User: A binder here faces a patch of strands and loops where aromatic and aliphatic side chains lie among charged ones. How can it cover the greasy parts without leaving buried charges unpaired? The target is a CENP-V/GFA domain-containing protein from Sphingomonadales, and the binder is a nanobody, numbered sequentially along its chain.

Target: MGLVIAAGETREGGCHCGAVRFSFTVPEGAIIRRCNCTICAMKGVVMLDVPMASLKITRGEDALTLYTFGSGQAKHRFCSRCGIHTFHQLRSEPDHYGVNLACVDGVSIYELAQVPVFNGQRHPGDGNAYEYTGVLRFAPIKP

Starting nanobody: EVQLVESGGGVVQPGGSLRLSCVASRIAKDLEALAWYRQTPGNQRDWLATILRNGRSYYADSVKGRFTVSRDNAKNTVYLQMNSLRPEDTALYYCRDGLNAYWGQGTLVTVSS

A model of the two together, with the target as the first chain:
């Protein structure tokens, strides 16, 4: 297990340089995953799915750069100063964000024993099944 | 590894209802996503619905509004409530652990007068 977040908890996070800060409430049954679509693979993101209503930008809303492509449904937010991806509006659930879990204070994504991989290459928005394609597992090296 | 056991299939008249169950042998939290599929002879399995560990669900257009997936984590069980059944819903119904590609043996649903 290893990850230090709990449902109902208010957490804070931000980009690397501090220009962007945000807070959110950890939902019940939190979904943590990667996606195999090209943008998510290239970002290298492990995302935490949160309701948009629970996420508040507490600093630097004007420092966020929006990136969209294709249909424009997924809205990806990067810090304009340091380039760190902070969160994106999900295509599969438009009233939810995928928060870059590595941006959350006190979180090490390397404490996750496994990370499910959502099949975004065959996305449900294109008429495909809502499914996962695999699981990445962490195998610690002995000290 | 997970064993999945479907039950609740049977014969029902058009317009009828059935509730299918899928019981997992262990690890309710490892049911990150569980999906229902169905198969007719000579065809590939068709995806019907997926339910996530937080209860969010997704449906194929062909069953949206008629079928409802739900879960009871305390019982390691996922359900498929099928309403307004039609003859074309006749099939072998499977549940699948979405992370580990485990399938059940299936439960037969026959919709006929």

Reply: Each trial tests that balance by mutating the working design, the best nanobody so far, and comparing the two. All structures and binding outcomes here come from computation, not measurement.

User: The first trial pairs L52→H and Y58→V in CDR2. Both original residues rest against target Y130, and Y58 hydrogen-bonds to target E93.

Reply: Computed binding goes down sharply, and the variant has no reliable placement. Valine cannot supply tyrosine's hydrogen bond and histidine is more polar than leucine, so either could be responsible.

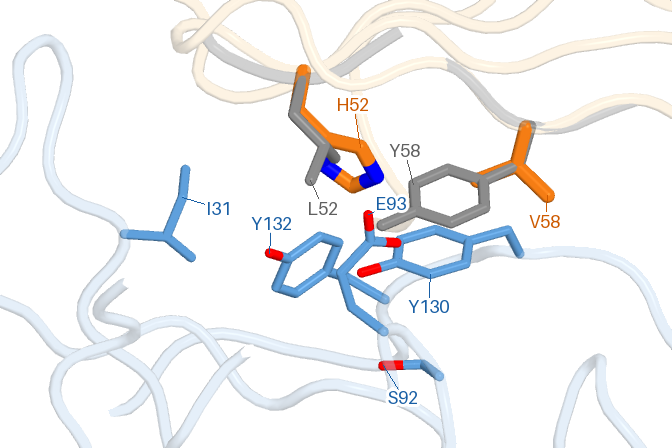
L52→H and Y58→V overlaid on the earlier pose near target E93 and Y130, with old side chains gray, new ones orange and target residues blue. These views use one predicted model apiece and draw its polar contacts as dashes; a bond that most other predictions lack is treated as absent in the text.

User: What about T50→I with L99→P? T50 touches target Y130 and hydrogen-bonds to its backbone, while L99, in CDR3, lies against target P116, Y132 and V135.

Reply: This variant is far less likely to bind, by the model, and its pose is uncertain. Isoleucine lacks the hydroxyl, and proline shortens a hydrophobic contact while constraining the loop. Both are plausible costs.

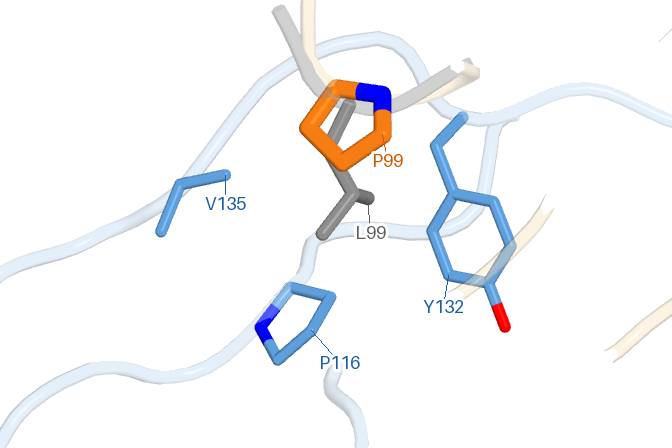
L99→P overlaid on the earlier pose beside target P116, Y132 and V135.

User: Next come E32→R and R56→H. In CDR1, E32 touches target P116 and Y132. R56 contacts target E93 and forms a salt bridge with target D49.

Reply: The pair is computed to be strongly unfavorable, with no dependable pose. A shorter, mostly neutral histidine probably suits the acidic partners poorly, though the charge reversal at 32 may also matter.

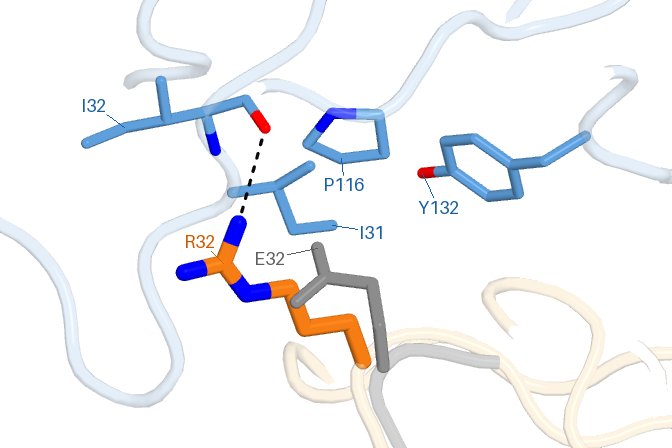
E32→R near target I31, P116 and Y132.

User: And N54→T with G98→L? N54 sits against target G29 and I31, and G98 only grazes target Y132.

Reply: Binding is predicted to be much weaker. No trustworthy pose emerges, so contacts cannot say whether the branched threonine or the bulkier leucine is at fault. The starting nanobody remains the working design.

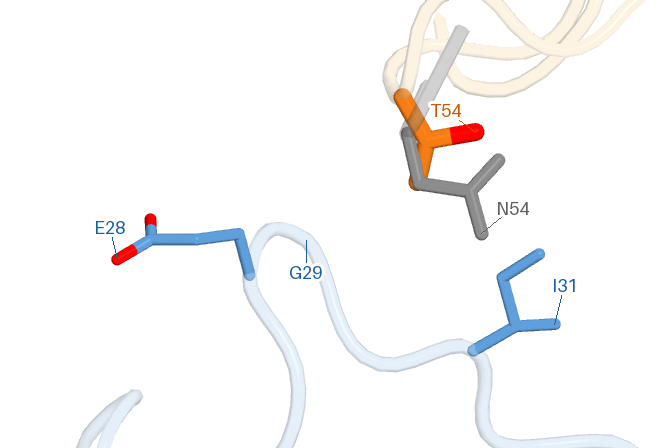
N54→T near target E28, G29 and I31.

User: Take A28→I and L99→I. A28 has no lasting contact with the target, whereas L99 meets target P116, Y132 and V135.

Reply: Computed binding goes up, and both mutations enter the working design. I99 keeps leucine's partners and I28 stays clear of the target, so the contacts don't explain the gain.

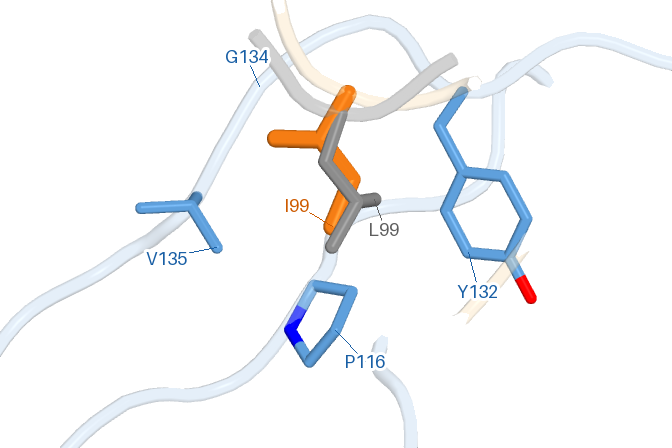
L99→I beside target P116, Y132 and V135.

User: What do A33→G and N54→S do? A33 touches target Y132, and N54 lies along target G29 and I31.

Reply: They are predicted to diminish binding greatly. G33 loses its hold on Y132, and S54 leaves its old neighbors to hydrogen-bond with target E93. That suggests a shifted interface, where a new hydrogen bond fails to repay the lost packing.

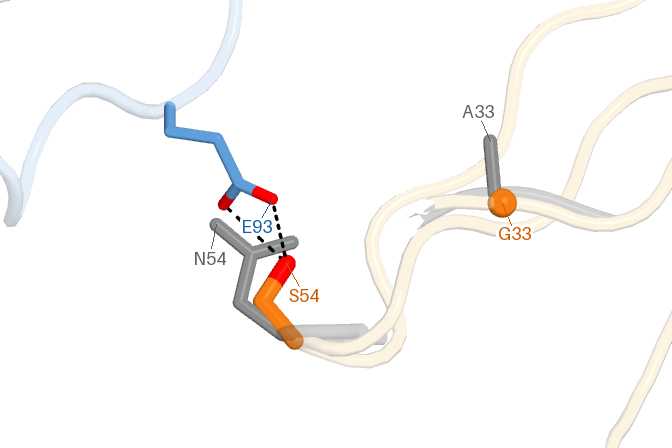
N54→S and A33→G with target E93, the old binder overlaid on the new pose.

User: Consider R56→W and Y58→L. In the working design, R56 forms salt bridges with target D49 and E93. Y58 hydrogen-bonds to E93 and leans on target Y130.

Reply: By the model, binding becomes far less likely, and the pose is unresolved. Replacing both polar partners of E93 with hydrophobic groups may leave that carboxylate uncompensated.

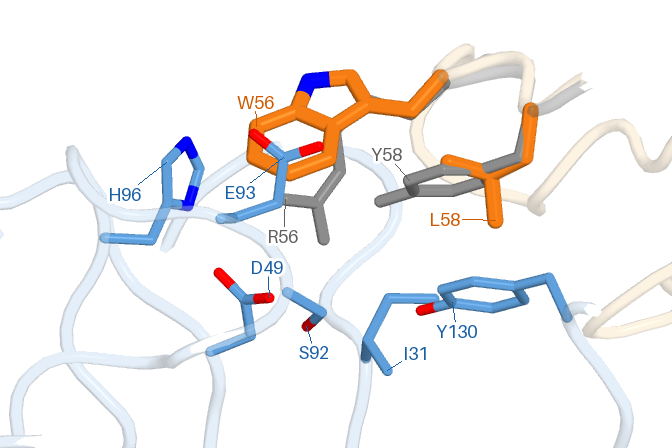
R56→W and Y58→L overlaid on the earlier pose near target D49, E93 and Y130.

User: How about R53→K with I99→L? R53 touches target G29 and I31 and hydrogen-bonds to the backbone of target A30. I99 covers target P116, Y132 and V135.

Reply: Computed binding is essentially unchanged, and the working design keeps R53 and I99. Both replacements preserve those contacts, so these positions appear to tolerate close chemical relatives.

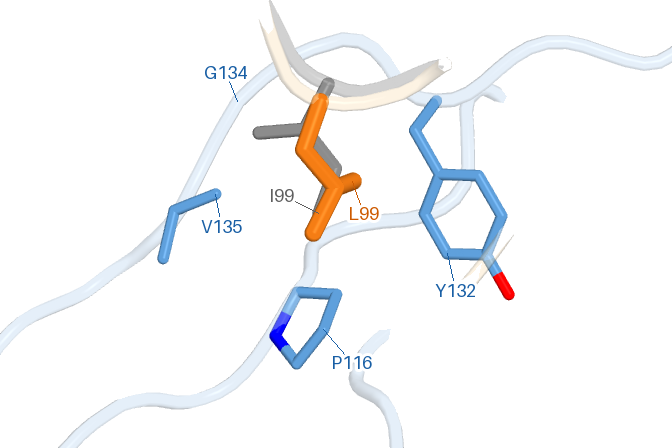
I99→L beside target P116, Y132 and V135.

User: And R53→T alone, changing the residue that meets target G29, A30 and I31?

Reply: The nanobody is predicted to bind more weakly. T53 touches G29 and hydrogen-bonds to its backbone, but loses A30 and I31. Binder N54 also loses I31, while binder E32 picks it up. A long side chain like arginine or lysine seems to fit this stretch better.

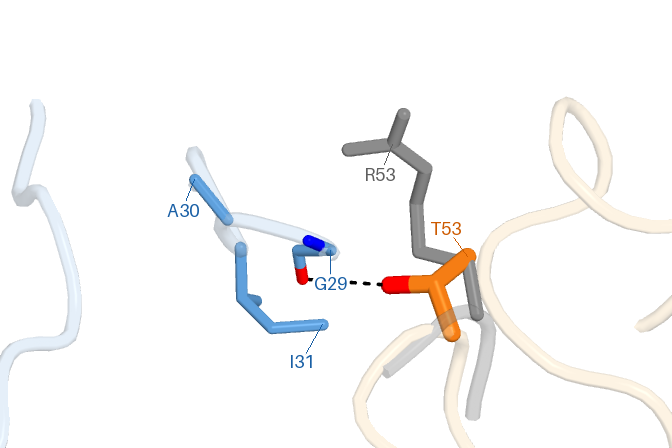
R53→T beside target G29, A30 and I31.

User: Next are T50→S and L52→Y. Both original residues contact target Y130, with T50 also hydrogen-bonding to its backbone.

Reply: Computed binding falls steeply, and no pose is convincing. Serine keeps a hydroxyl but gives up a methyl, and tyrosine may crowd the space beside Y130. Their effects cannot be separated.

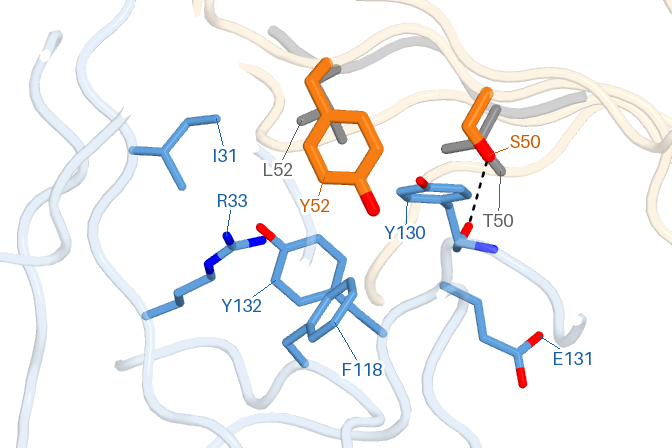
L52→Y and T50→S near target I31, R33, Y130 and Y132.

User: What about A101→N, at a CDR3 position with no persistent target contact?

Reply: It is predicted to boost binding and joins the working design. N101 makes no lasting contact either. Elsewhere, binder L52 gains target I31 as binder R53 loses it, and binder R96 regains a salt bridge to target E131 seen in the starting design. The effect is presumably indirect, perhaps through loop shape.

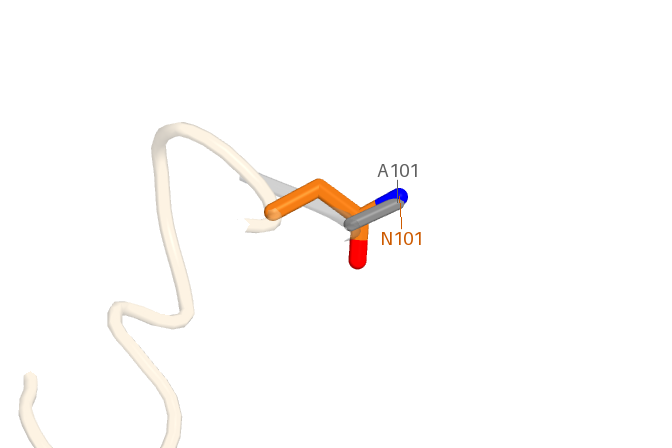
A101→N, with no target residue close enough to be drawn.

User: Now L52→M and R56→N. L52 lies against target I31 and Y130, and R56 pairs with target D49 and E93.

Reply: The model predicts much weaker binding. M52 adds target Y132, but N56 offers only a hydrogen bond to E93. Binder N54 also loses target G29, and binder I99 loses target V135. Removing the positive charge is a likely cost, though methionine may contribute.

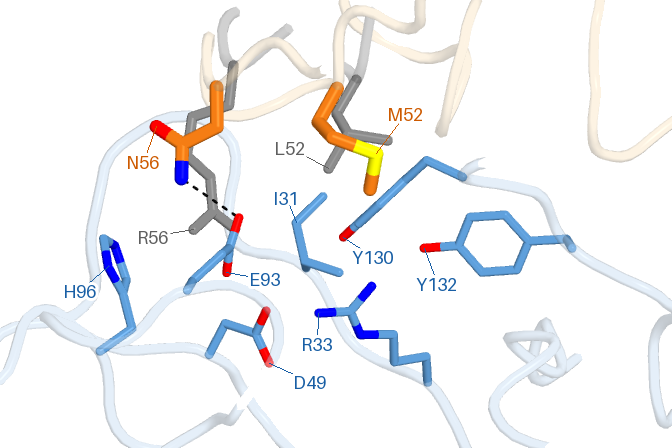
L52→M and R56→N near target I31, D49, E93, Y130 and Y132.

User: What of R53→I with R56→K? R53 touches target G29 and hydrogen-bonds to the backbone of target A30, while R56 bridges target D49 and E93.

Reply: This combination is computed to be unfavorable. I53 touches G29 and target I31 but loses the hydrogen bond. K56 keeps the D49 salt bridge and merely touches E93. Binder E32 and I99 lose target P116 and V135, respectively. Charge alone may not replace arginine's broad guanidinium group, but either mutation could explain the decline.

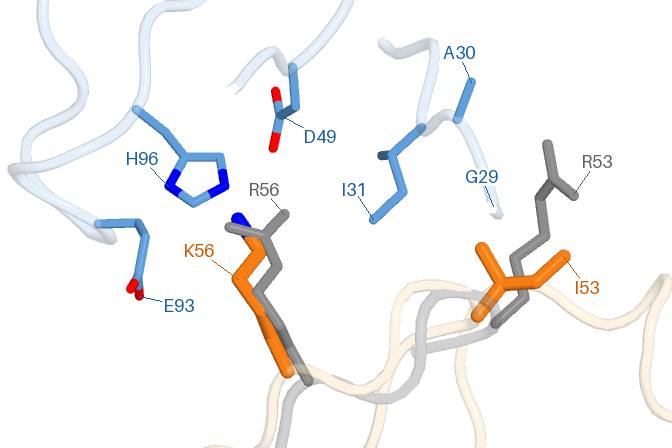
R56→K and R53→I near target G29, A30, I31, D49 and E93.

User: Then L52→E with G98→L. L52 contacts target I31 and Y130, and G98 just brushes target Y132.

Reply: The variant is predicted to bind more tightly and becomes the working design. E52 keeps leucine's contacts, forms a salt bridge with target R33, and hydrogen-bonds to Y130 and Y132. L98 settles against Y132, although binder E32 loses target P116 and binder I99 loses target V135. Glutamate probably fits because its carboxylate finds polar partners, but leucine may share the credit. G98→L also appeared in the unfavorable pair with N54→T, so its surroundings or that threonine likely mattered.

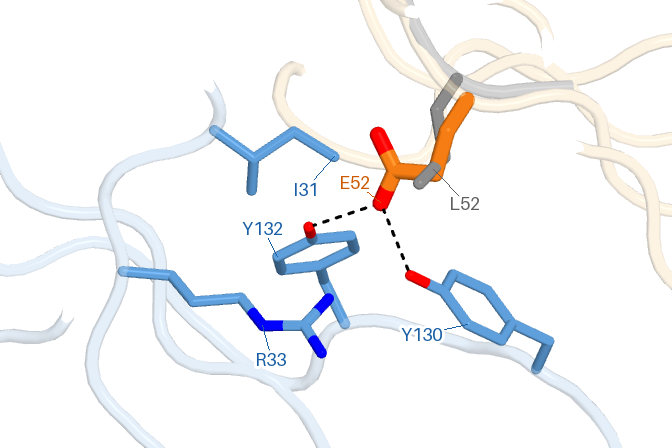
L52→E among target I31, R33, Y130 and Y132.

User: And E52→L with R53→P? E52 engages target I31, R33, Y130 and Y132, and R53 hydrogen-bonds to the backbone of target A30.

Reply: Computed binding goes down, so neither is kept. L52 retains only I31 and Y130, and P53 touches target G29 without the hydrogen bond. Binder W47 loses Y130, while binder E32 gains a hydrogen bond to Y132 and binder Y58 reaches target P124. The result fits a role for glutamate's polar network, though proline confounds the comparison.

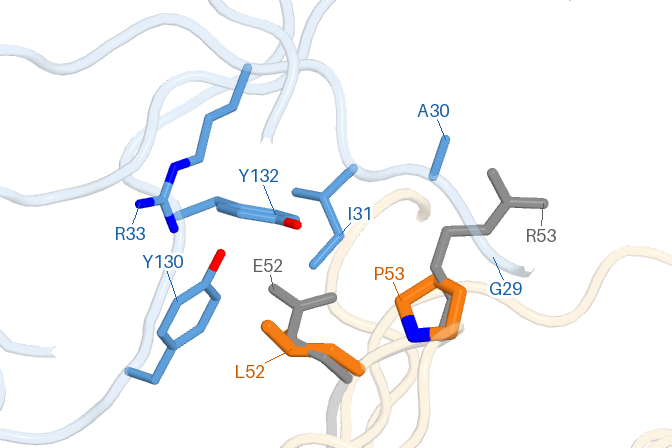
E52→L and R53→P near target A30, I31, R33, Y130 and Y132.

User: Which design comes out best overall?

Reply: The one carrying A28→I, L52→E, G98→L, L99→I and A101→N. It is predicted to bind far more tightly than the start, with a confidently modelled interface.

Final nanobody: EVQLVESGGGVVQPGGSLRLSCVASRIIKDLEALAWYRQTPGNQRDWLATIERNGRSYYADSVKGRFTVSRDNAKNTVYLQMNSLRPEDTALYYCRDLINNYWGQGTLVTVSS

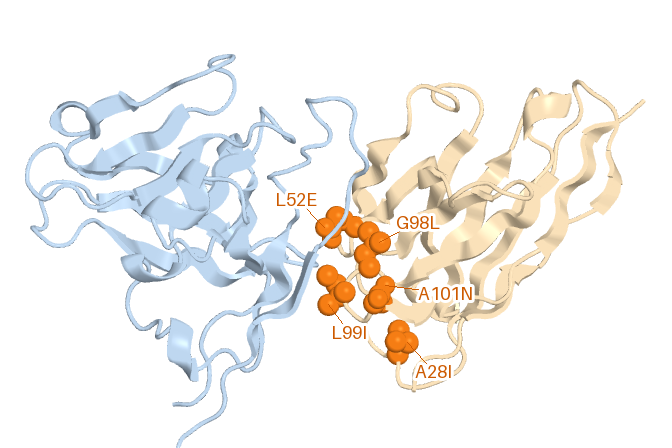
The whole final complex, with the target pale blue, the binder pale orange and side chains that differ from the start as orange spheres.

User: What does this target want from a binder?

Reply: The predictions favor covering its exposed tyrosines while pairing the nearby charges. Binder W47, T50 and Y58 surround target Y130, with T50 hydrogen-bonding to its backbone. Binder A33, L98 and I99 give target Y132 aliphatic cover, and I99 reaches target P116.

For the charges, they favor glutamate at binder 52 facing target R33, arginine at 56 and tyrosine at 58 facing target E93, and binder R96 and Y37 facing target E131. Along target G29 to I31, they favor asparagine at binder 54 and a long hydrogen-bond donor, arginine or lysine, at 53. Asparagine at 101 helps without touching the target.

They disfavor threonine at 53. With less certainty, because these mutations came in pairs, they also disfavor removing the charge at 56, stripping the hydroxyl from 50 or 58, rings at 52, glycine at 33, and proline at 53 or 99.